Q: The target is a DUF3263 domain-containing protein from Microbacterium, and the binder is a nanobody. How does the starting design sit on it? Residues are numbered sequentially along each chain.

Target sequence: MAELKAPALLDFEARWGHHTGAKELAIMDDLDMRPARYYQLLTRAARSLDGIAHDPMTCRRVRDETATAA
Starting nanobody: EVQLQESGGGLVQAGGSLRLSCAASGRTFSIDIMGWFRQAPGKEREFVAEITWSDGSTYYADSVKGRFTISRDNAKNTVYLQMNSLKPEDTAVYYCAALDSDGRQGLYWGQGTQVTVSS

Here is the predicted structure of the unmutated complex.
């Protein structure tokens, strides 16, 4: 099972934006992973220095969304 | 404003060691993550290492694993990079970076410190 690095996850997130049915299908079809796993990895990527240096705006949006999800 | 000040760079022979420091100063901020990047002439900036402030967990680029160790001193708001077994390929300007716990900003960056490894 291949594990995507933070830049690739953030590029995908920037392309697709907020969660939709179409995004969910793209995660499964293009990335070959379950949406729950995708969001687990994405949350980690958005808090990594490598991820933030790569795409600070997408990282900020992801962090903002997870901070308010409680 | 948060300011990051690197120190400890210099010239060293291959196989040698250096210890870099980066101190964070400024009004009222809480560190979430600190770490190091490097940039060699003509190359893109490359992630080196990071440490999560709350639990001390670390993560390293594959190119430096086993040779570099990142650590922190919470009381001084300072991160350290112990660089052992240095290679000419490690020659670069090393930049400190930090993410504030507020999370509304991108990274804060230091001005950089030169590390030169001669063969």

A: In the modelled complex, it covers a mostly helical surface of the target. At the centre are target residues L49, I52 and A53, which are greasy; around them lie the basic residues R44, R47, R60 and R63, with K5 in a nearby loop. Binder residues F37 and F47 in the framework, I33 in CDR1, and L99 and L107 in CDR3 supply nonpolar contacts. Binder E50 in CDR2 touches target L49 and hydrogen-bonds to its backbone, while the backbones of binder G103 and R104 bond to target R63 and R60. The structures here, like the effects on binding, come from computation and not from any experiment.

Q: The first mutant changes I to E at position 33. What does that do?

A: Binder I33, in CDR1, rests against target R47 and L49. The edit is predicted to be harmless, and the running best stays as it is. E33 makes only slight contact with those two residues, but binder D62 gains a salt bridge with target K5 and binder E50 now bonds to the backbone of target D50. Perhaps these gains offset the lost greasy contact.

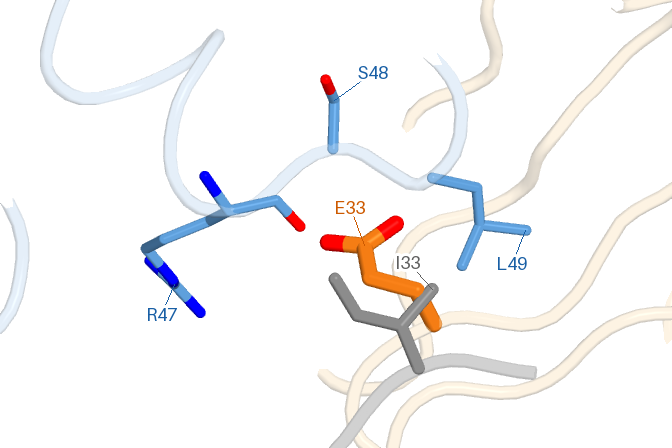
I to E at position 33, with the old side chain gray, the new one orange and target residues R47, S48 and L49 blue. Here and below, any dashes link polar atoms that lie close in one sampled model; some don't hold up in repeat predictions, and the text doesn't count them.

Q: What about I to A at position 33 instead?

A: The same I33 contacts, with target R47 and L49, are at stake. This mutant is a better predicted binder and becomes the running best. A33 keeps its contact with L49 but not R47, and the D62 salt bridge with target K5 appears again. Since the E mutant has that bridge too, it can't be the whole reason; a small nonpolar side chain may simply suit L49 here.

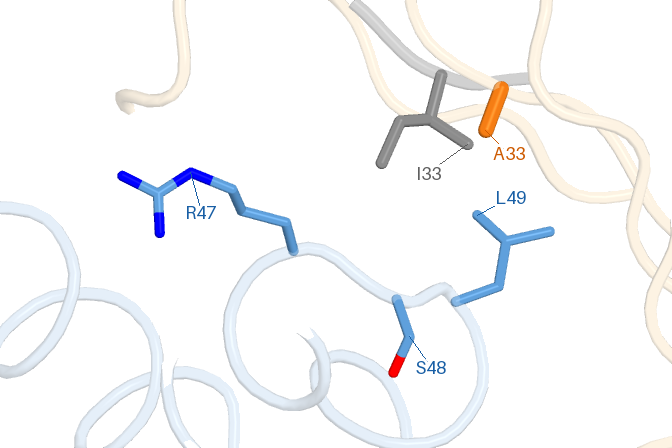
I to A at position 33, with target residues R47, S48 and L49.

Q: Now, on the design carrying A33, Y to L at position 59?

A: Binder Y59, in CDR2, lies against target R44. Predicted affinity decreases, so the edit isn't kept. L59 only grazes target K5, and the backbone bond from binder G103 to target R63 disappears, although E50 gains one to the backbone of D50. A likely reason is that leucine lacks the aromatic ring and hydroxyl that tyrosine can offer an arginine.

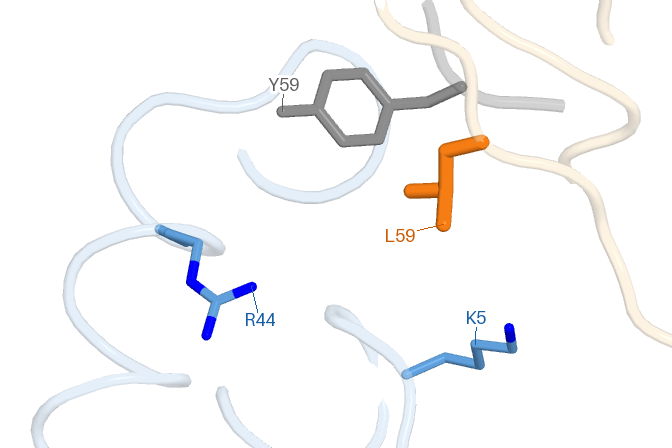
Y to L at position 59, with target residues K5 and R44.

Q: And D to Y at position 102?

A: Binder D102 is in CDR3 but has no steady contact with the target. The edit is predicted to be harmless, and the running best is unchanged. Y102 finds no steady partner either. Binder G103 loses its backbone bond to target R63 and L107 loses its contact with L49, yet the prediction hardly moves, and the contacts don't explain why.

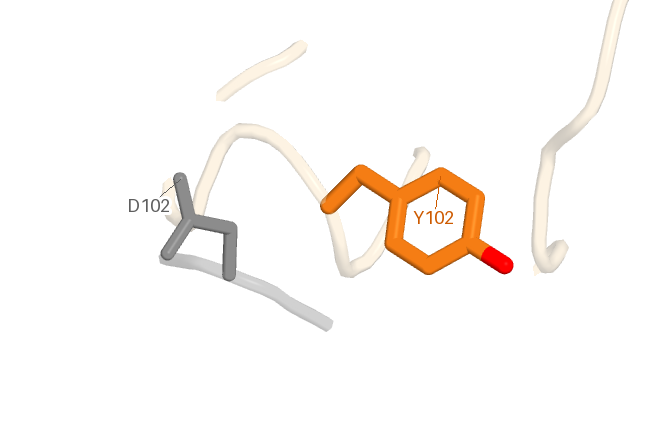
D to Y at position 102, where no target residue is close enough to be drawn.

Q: Next is A to W at position 97. How does it fare?

A: Binder A97, in CDR3, makes slight contact with target L49. The edit is predicted to be very harmful and is dropped. The model no longer places the nanobody with any confidence, so there are no new contacts to read. Tryptophan is far bulkier than alanine, and there may be no room for it so close to the target.

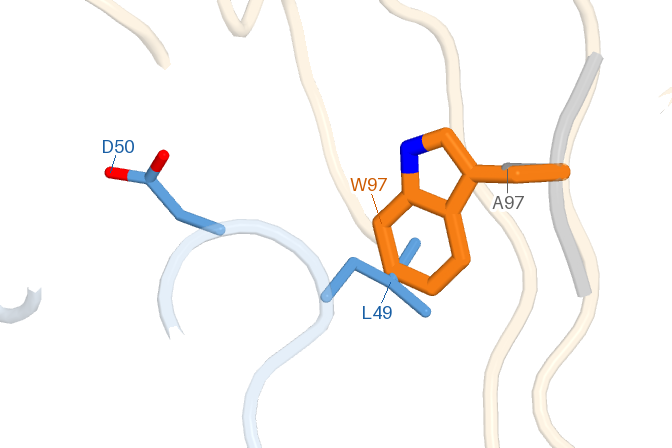
A to W at position 97, the mutant laid onto the earlier design's pose, with target residues L49 and D50.

Q: G to K at position 35?

A: Binder G35, in CDR1, just reaches target L49. The mutant is a much poorer predicted binder, and the running best stands. No reliable placement on the target emerges. Glycine has no side chain, so the likeliest problem is the sheer size of lysine in a tight spot.

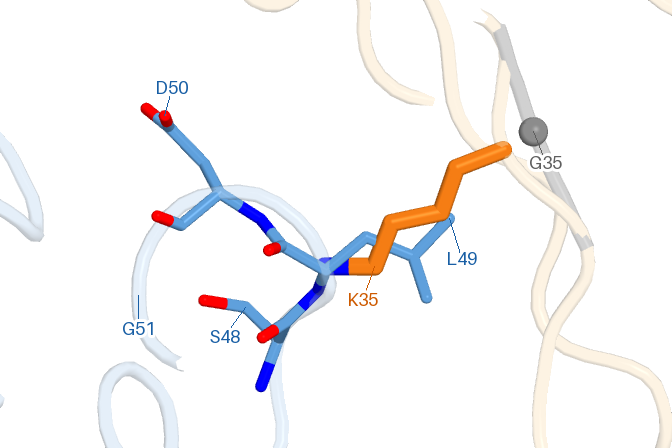
G to K at position 35, the mutant laid onto the earlier design's pose, with target residues S48, L49, D50 and G51.

Q: What if L becomes V at position 107?

A: Binder L107, in CDR3, nestles against target L49, I52 and A53. Predicted affinity is essentially unchanged, and the edit isn't carried forward. V107 touches the same three residues. Elsewhere, A97 and E50 gain contacts with target L49 and D50, while A33 loses L49 and G103 loses its bond to R63. Valine is shorter but still nonpolar, which probably lets it do the same job.

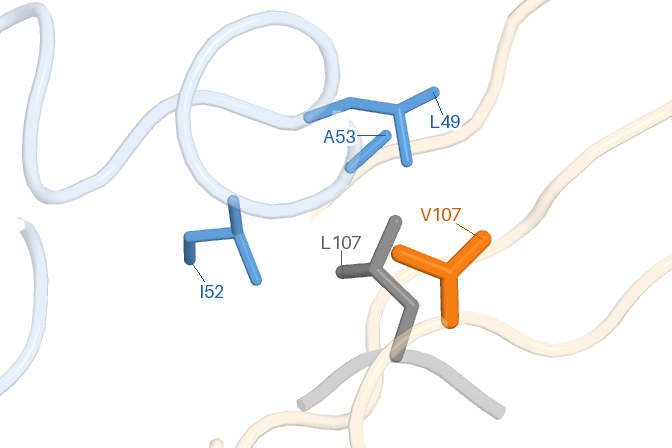
L to V at position 107, with target residues L49, I52 and A53.

Q: Back at position 97, does A to L behave differently from the tryptophan?

A: The starting point is the same: A97 of the binder lightly touching target L49. This edit, too, is predicted to be very harmful, and it is set aside. Again the model gives no dependable pose. Leucine is nonpolar and smaller than tryptophan, so extra bulk, rather than polarity, seems the more likely difficulty.

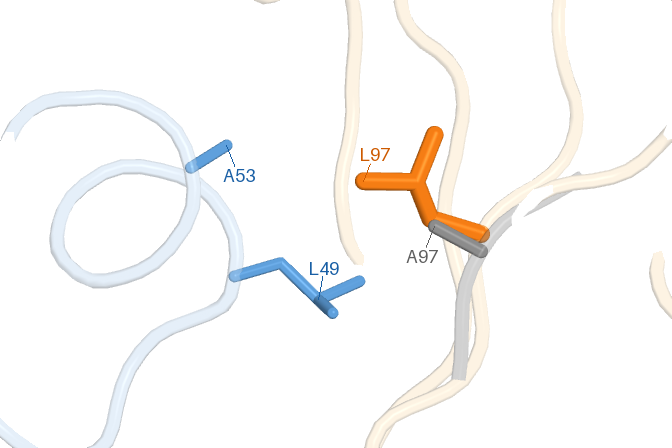
A to L at position 97, with target residues L49 and A53.

Q: E to V at position 50?

A: In the running best, binder E50 in CDR2 touches target S48 and L49 and hydrogen-bonds to the backbone of L49. Predicted affinity decreases sharply, and the edit is rejected. The predicted complex loses its definition. Valine's side chain can neither form hydrogen bonds nor carry a negative charge beside this basic surface, which probably accounts for much of the loss.

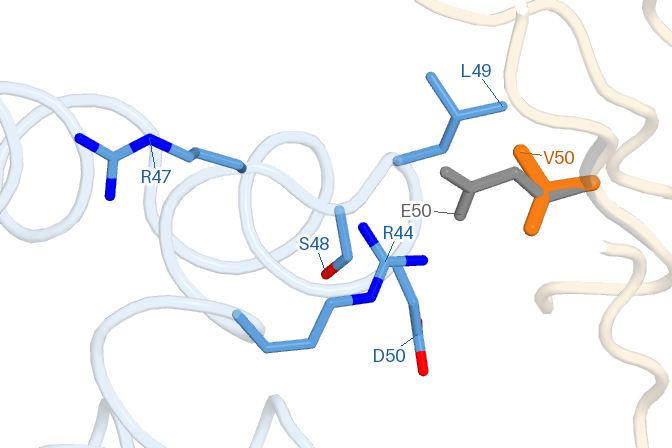
E to V at position 50, the mutant laid onto the earlier design's pose, with target residues R44, R47, S48, L49 and D50.

Q: And L to K at position 107, where valine has already been tried?

A: Binder L107 still lies against target L49, I52 and A53. The lysine mutant is a much poorer predicted binder, so L107 stays. No trustworthy pose remains. Unlike valine, lysine brings a positive charge to a greasy patch, a poor match that may explain the difference.

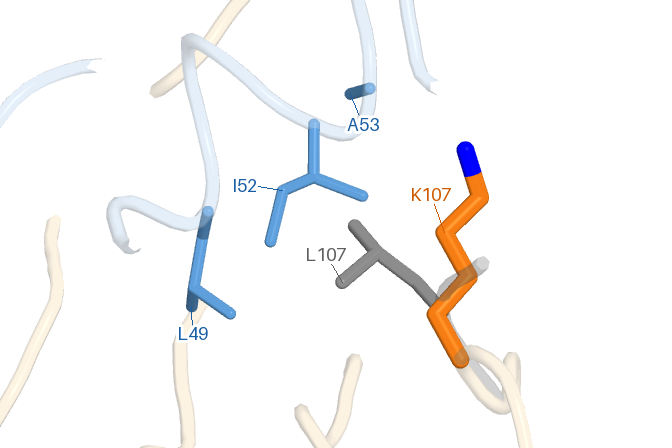
L to K at position 107, the mutant laid onto the earlier design's pose, with target residues L49, I52 and A53.

Q: W to R at position 53?

A: Binder W53 sits in CDR2 without a steady contact on the target. The edit is predicted to be helpful, and R53 joins A33 in the running best. R53 makes no steady contact either, and no other contact is seen to change, so the interface offers no explanation for the gain.

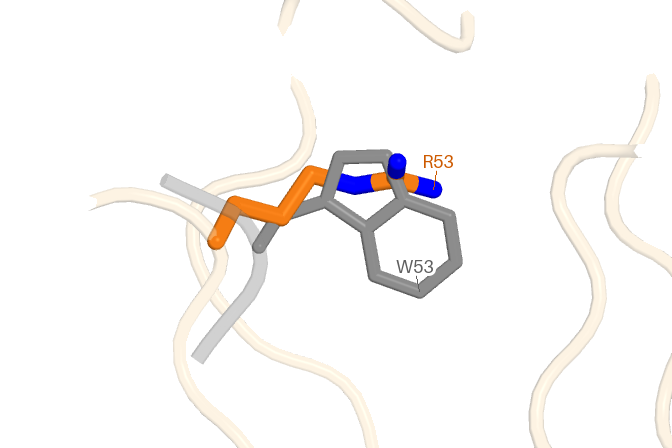
W to R at position 53, where no target residue is close enough to be drawn.

Q: With A33 and R53 in place, what happens with Y to G at position 59?

A: Binder Y59 covers target R44, which also forms a salt bridge with binder E50. The mutant is a much poorer predicted binder and goes no further. G59 has no steady contact, and the salt bridge is lost as well, though E50 now touches target S48. Glycine has no side chain to lay against R44, which fits the drop seen here and the smaller one with leucine.

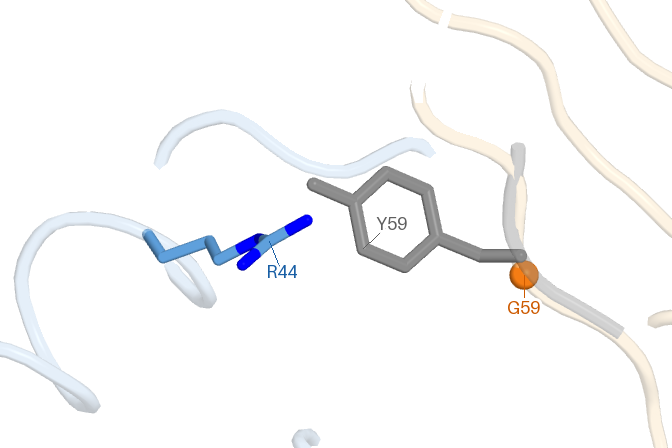
Y to G at position 59, with target residue R44.

Q: G to W at position 106?

A: Binder G106, in CDR3, skims target I52. The edit is predicted to be very harmful, leaving the running best as it was. The nanobody has no settled position in the model. Tryptophan is the largest side chain of all, and probably too large for a place held by glycine.

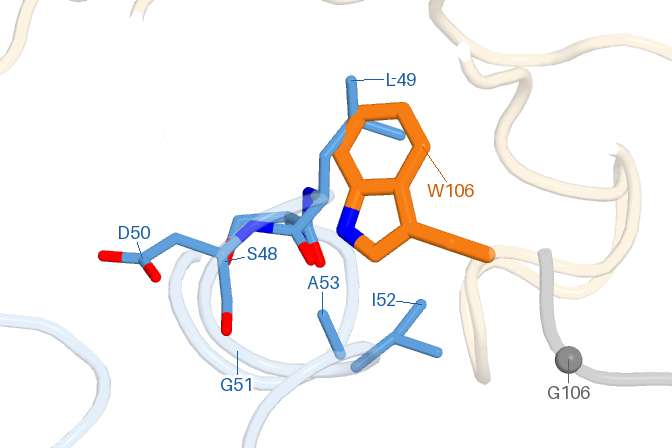
G to W at position 106, the mutant laid onto the earlier design's pose, with target residues S48, L49, D50, G51, I52 and A53.

Q: A to G at position 98?

A: Binder A98, in CDR3, has a faint contact with target L49. Predicted affinity decreases, and A98 is retained. G98 keeps the same faint contact, and binder Y59 even gains a hydrogen bond to target R44. The contacts therefore don't account for the loss.

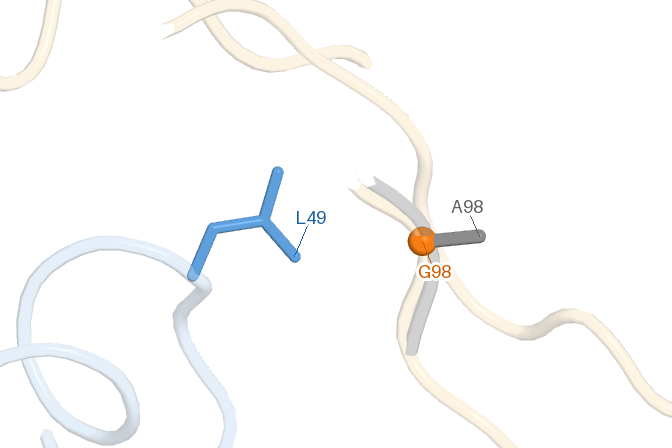
A to G at position 98, with target residue L49.

Q: Position 35 again, this time G to R?

A: Binder G35 has its slight contact with target L49. This is another much poorer predicted binder, and it is discarded. The model can't commit to a pose. Arginine, like lysine, is long and charged, so these two mutants alone can't separate size from charge.

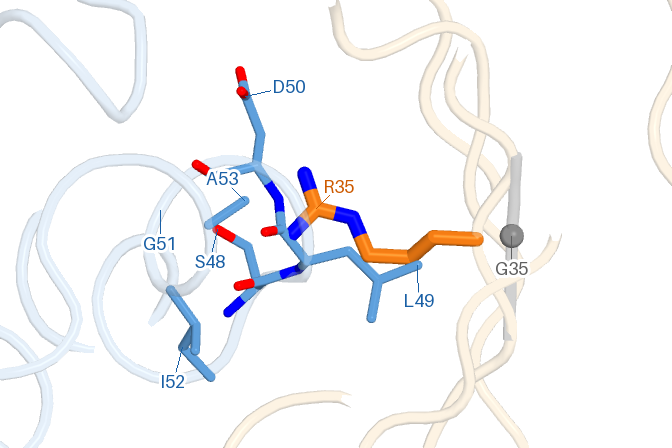
G to R at position 35, the mutant laid onto the earlier design's pose, with target residues S48, L49, D50, G51, I52 and A53.

Q: And G to Y at position 106?

A: Binder G106 has only its light touch on target I52 to lose. The edit is predicted to be very harmful, and the glycine is kept. As with tryptophan, the predicted placement falls apart. Both replacements are large and aromatic, so bulk is again the simplest explanation.

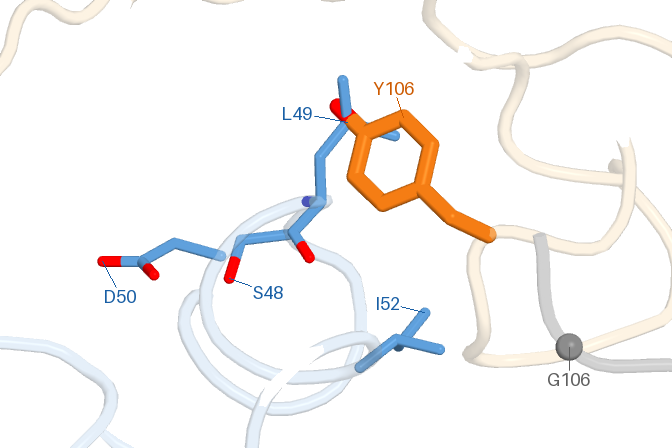
G to Y at position 106, the mutant laid onto the earlier design's pose, with target residues S48, L49, D50 and I52.

Q: Would an uncharged side chain do better at position 35, say G to L?

A: Binder G35 is beside target L49, itself a leucine, so a greasy residue might seem welcome. Yet predicted affinity falls steeply, and the edit is not adopted. The model again finds no convincing pose. Because leucine has no charge, size is the explanation that fits all three mutants at this position.

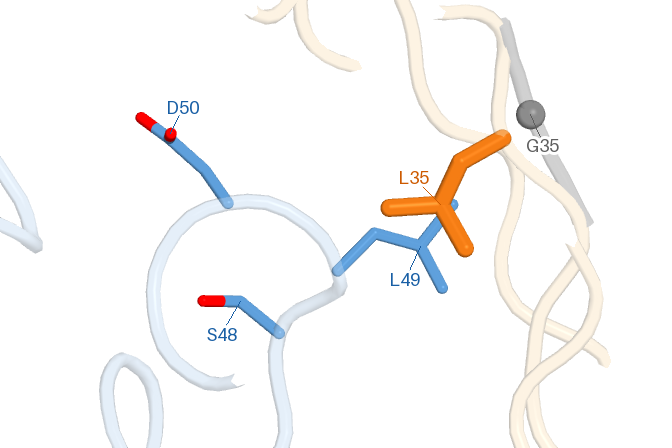
G to L at position 35, the mutant laid onto the earlier design's pose, with target residues S48, L49 and D50.

Q: L to H at position 99?

A: Binder L99, in CDR3, rests on target I52. The mutant is a better predicted binder and becomes the running best, alongside A33 and R53. H99 keeps the contact with I52 and adds a hydrogen bond to target R63. The backbone bond from G103 to R63 goes, as does the closeness of two like charges, binder R104 and target R60. Histidine can both touch a greasy neighbour and hydrogen-bond, which may be why it suits this spot.

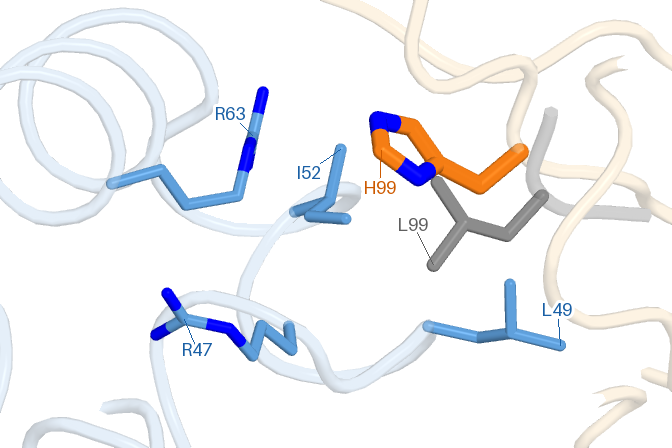
L to H at position 99, with target residues R47, L49, I52 and R63.

Q: Which design is the overall best, then?

A: It is the one with I to A at position 33, W to R at position 53 and L to H at position 99. It is a far better predicted binder than the starting design, though its modelled interface earns only moderate confidence.

Best nanobody: EVQLQESGGGLVQAGGSLRLSCAASGRTFSIDAMGWFRQAPGKEREFVAEITRSDGSTYYADSVKGRFTISRDNAKNTVYLQMNSLKPEDTAVYYCAAHDSDGRQGLYWGQGTQVTVSS

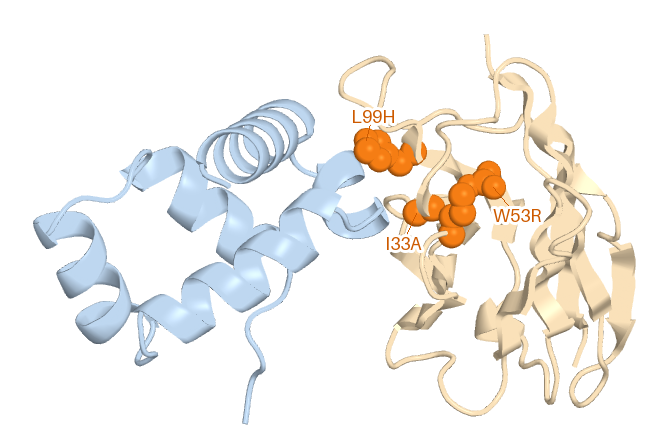
The whole final complex, with the target pale blue, the binder pale orange and the side chains that differ from the start shown as orange spheres.

Q: What does this target want from a binder?

A: The predictions favor a nonpolar core with polar partners around it. Binder L107 should stay greasy: valine is harmless there, lysine very harmful. F37 and F47 also touch the central patch, but no mutant tests them.

Around that core, the target's basic residues call for acidic, aromatic or hydrogen-bonding side chains. E50 bridges to target R44 and bonds to the backbone of L49, and valine can't replace it. Y59 covers R44, where leucine is worse and glycine much worse. H99 pairs contact with I52 and a hydrogen bond to R63. D62 reaches K5, though no edit tests it directly.

Where the fit is close, small residues are favored. Every larger side chain tried at G35, A97 and G106 is predicted to be very harmful, whatever its chemistry. Smaller isn't always better, since A98 loses out to glycine's trial there only in the sense that alanine remains the preferred residue. At position 33, alanine is favored over isoleucine, while glutamate is merely harmless.

The advantage of R53 remains unexplained, so it is weak ground for a general rule.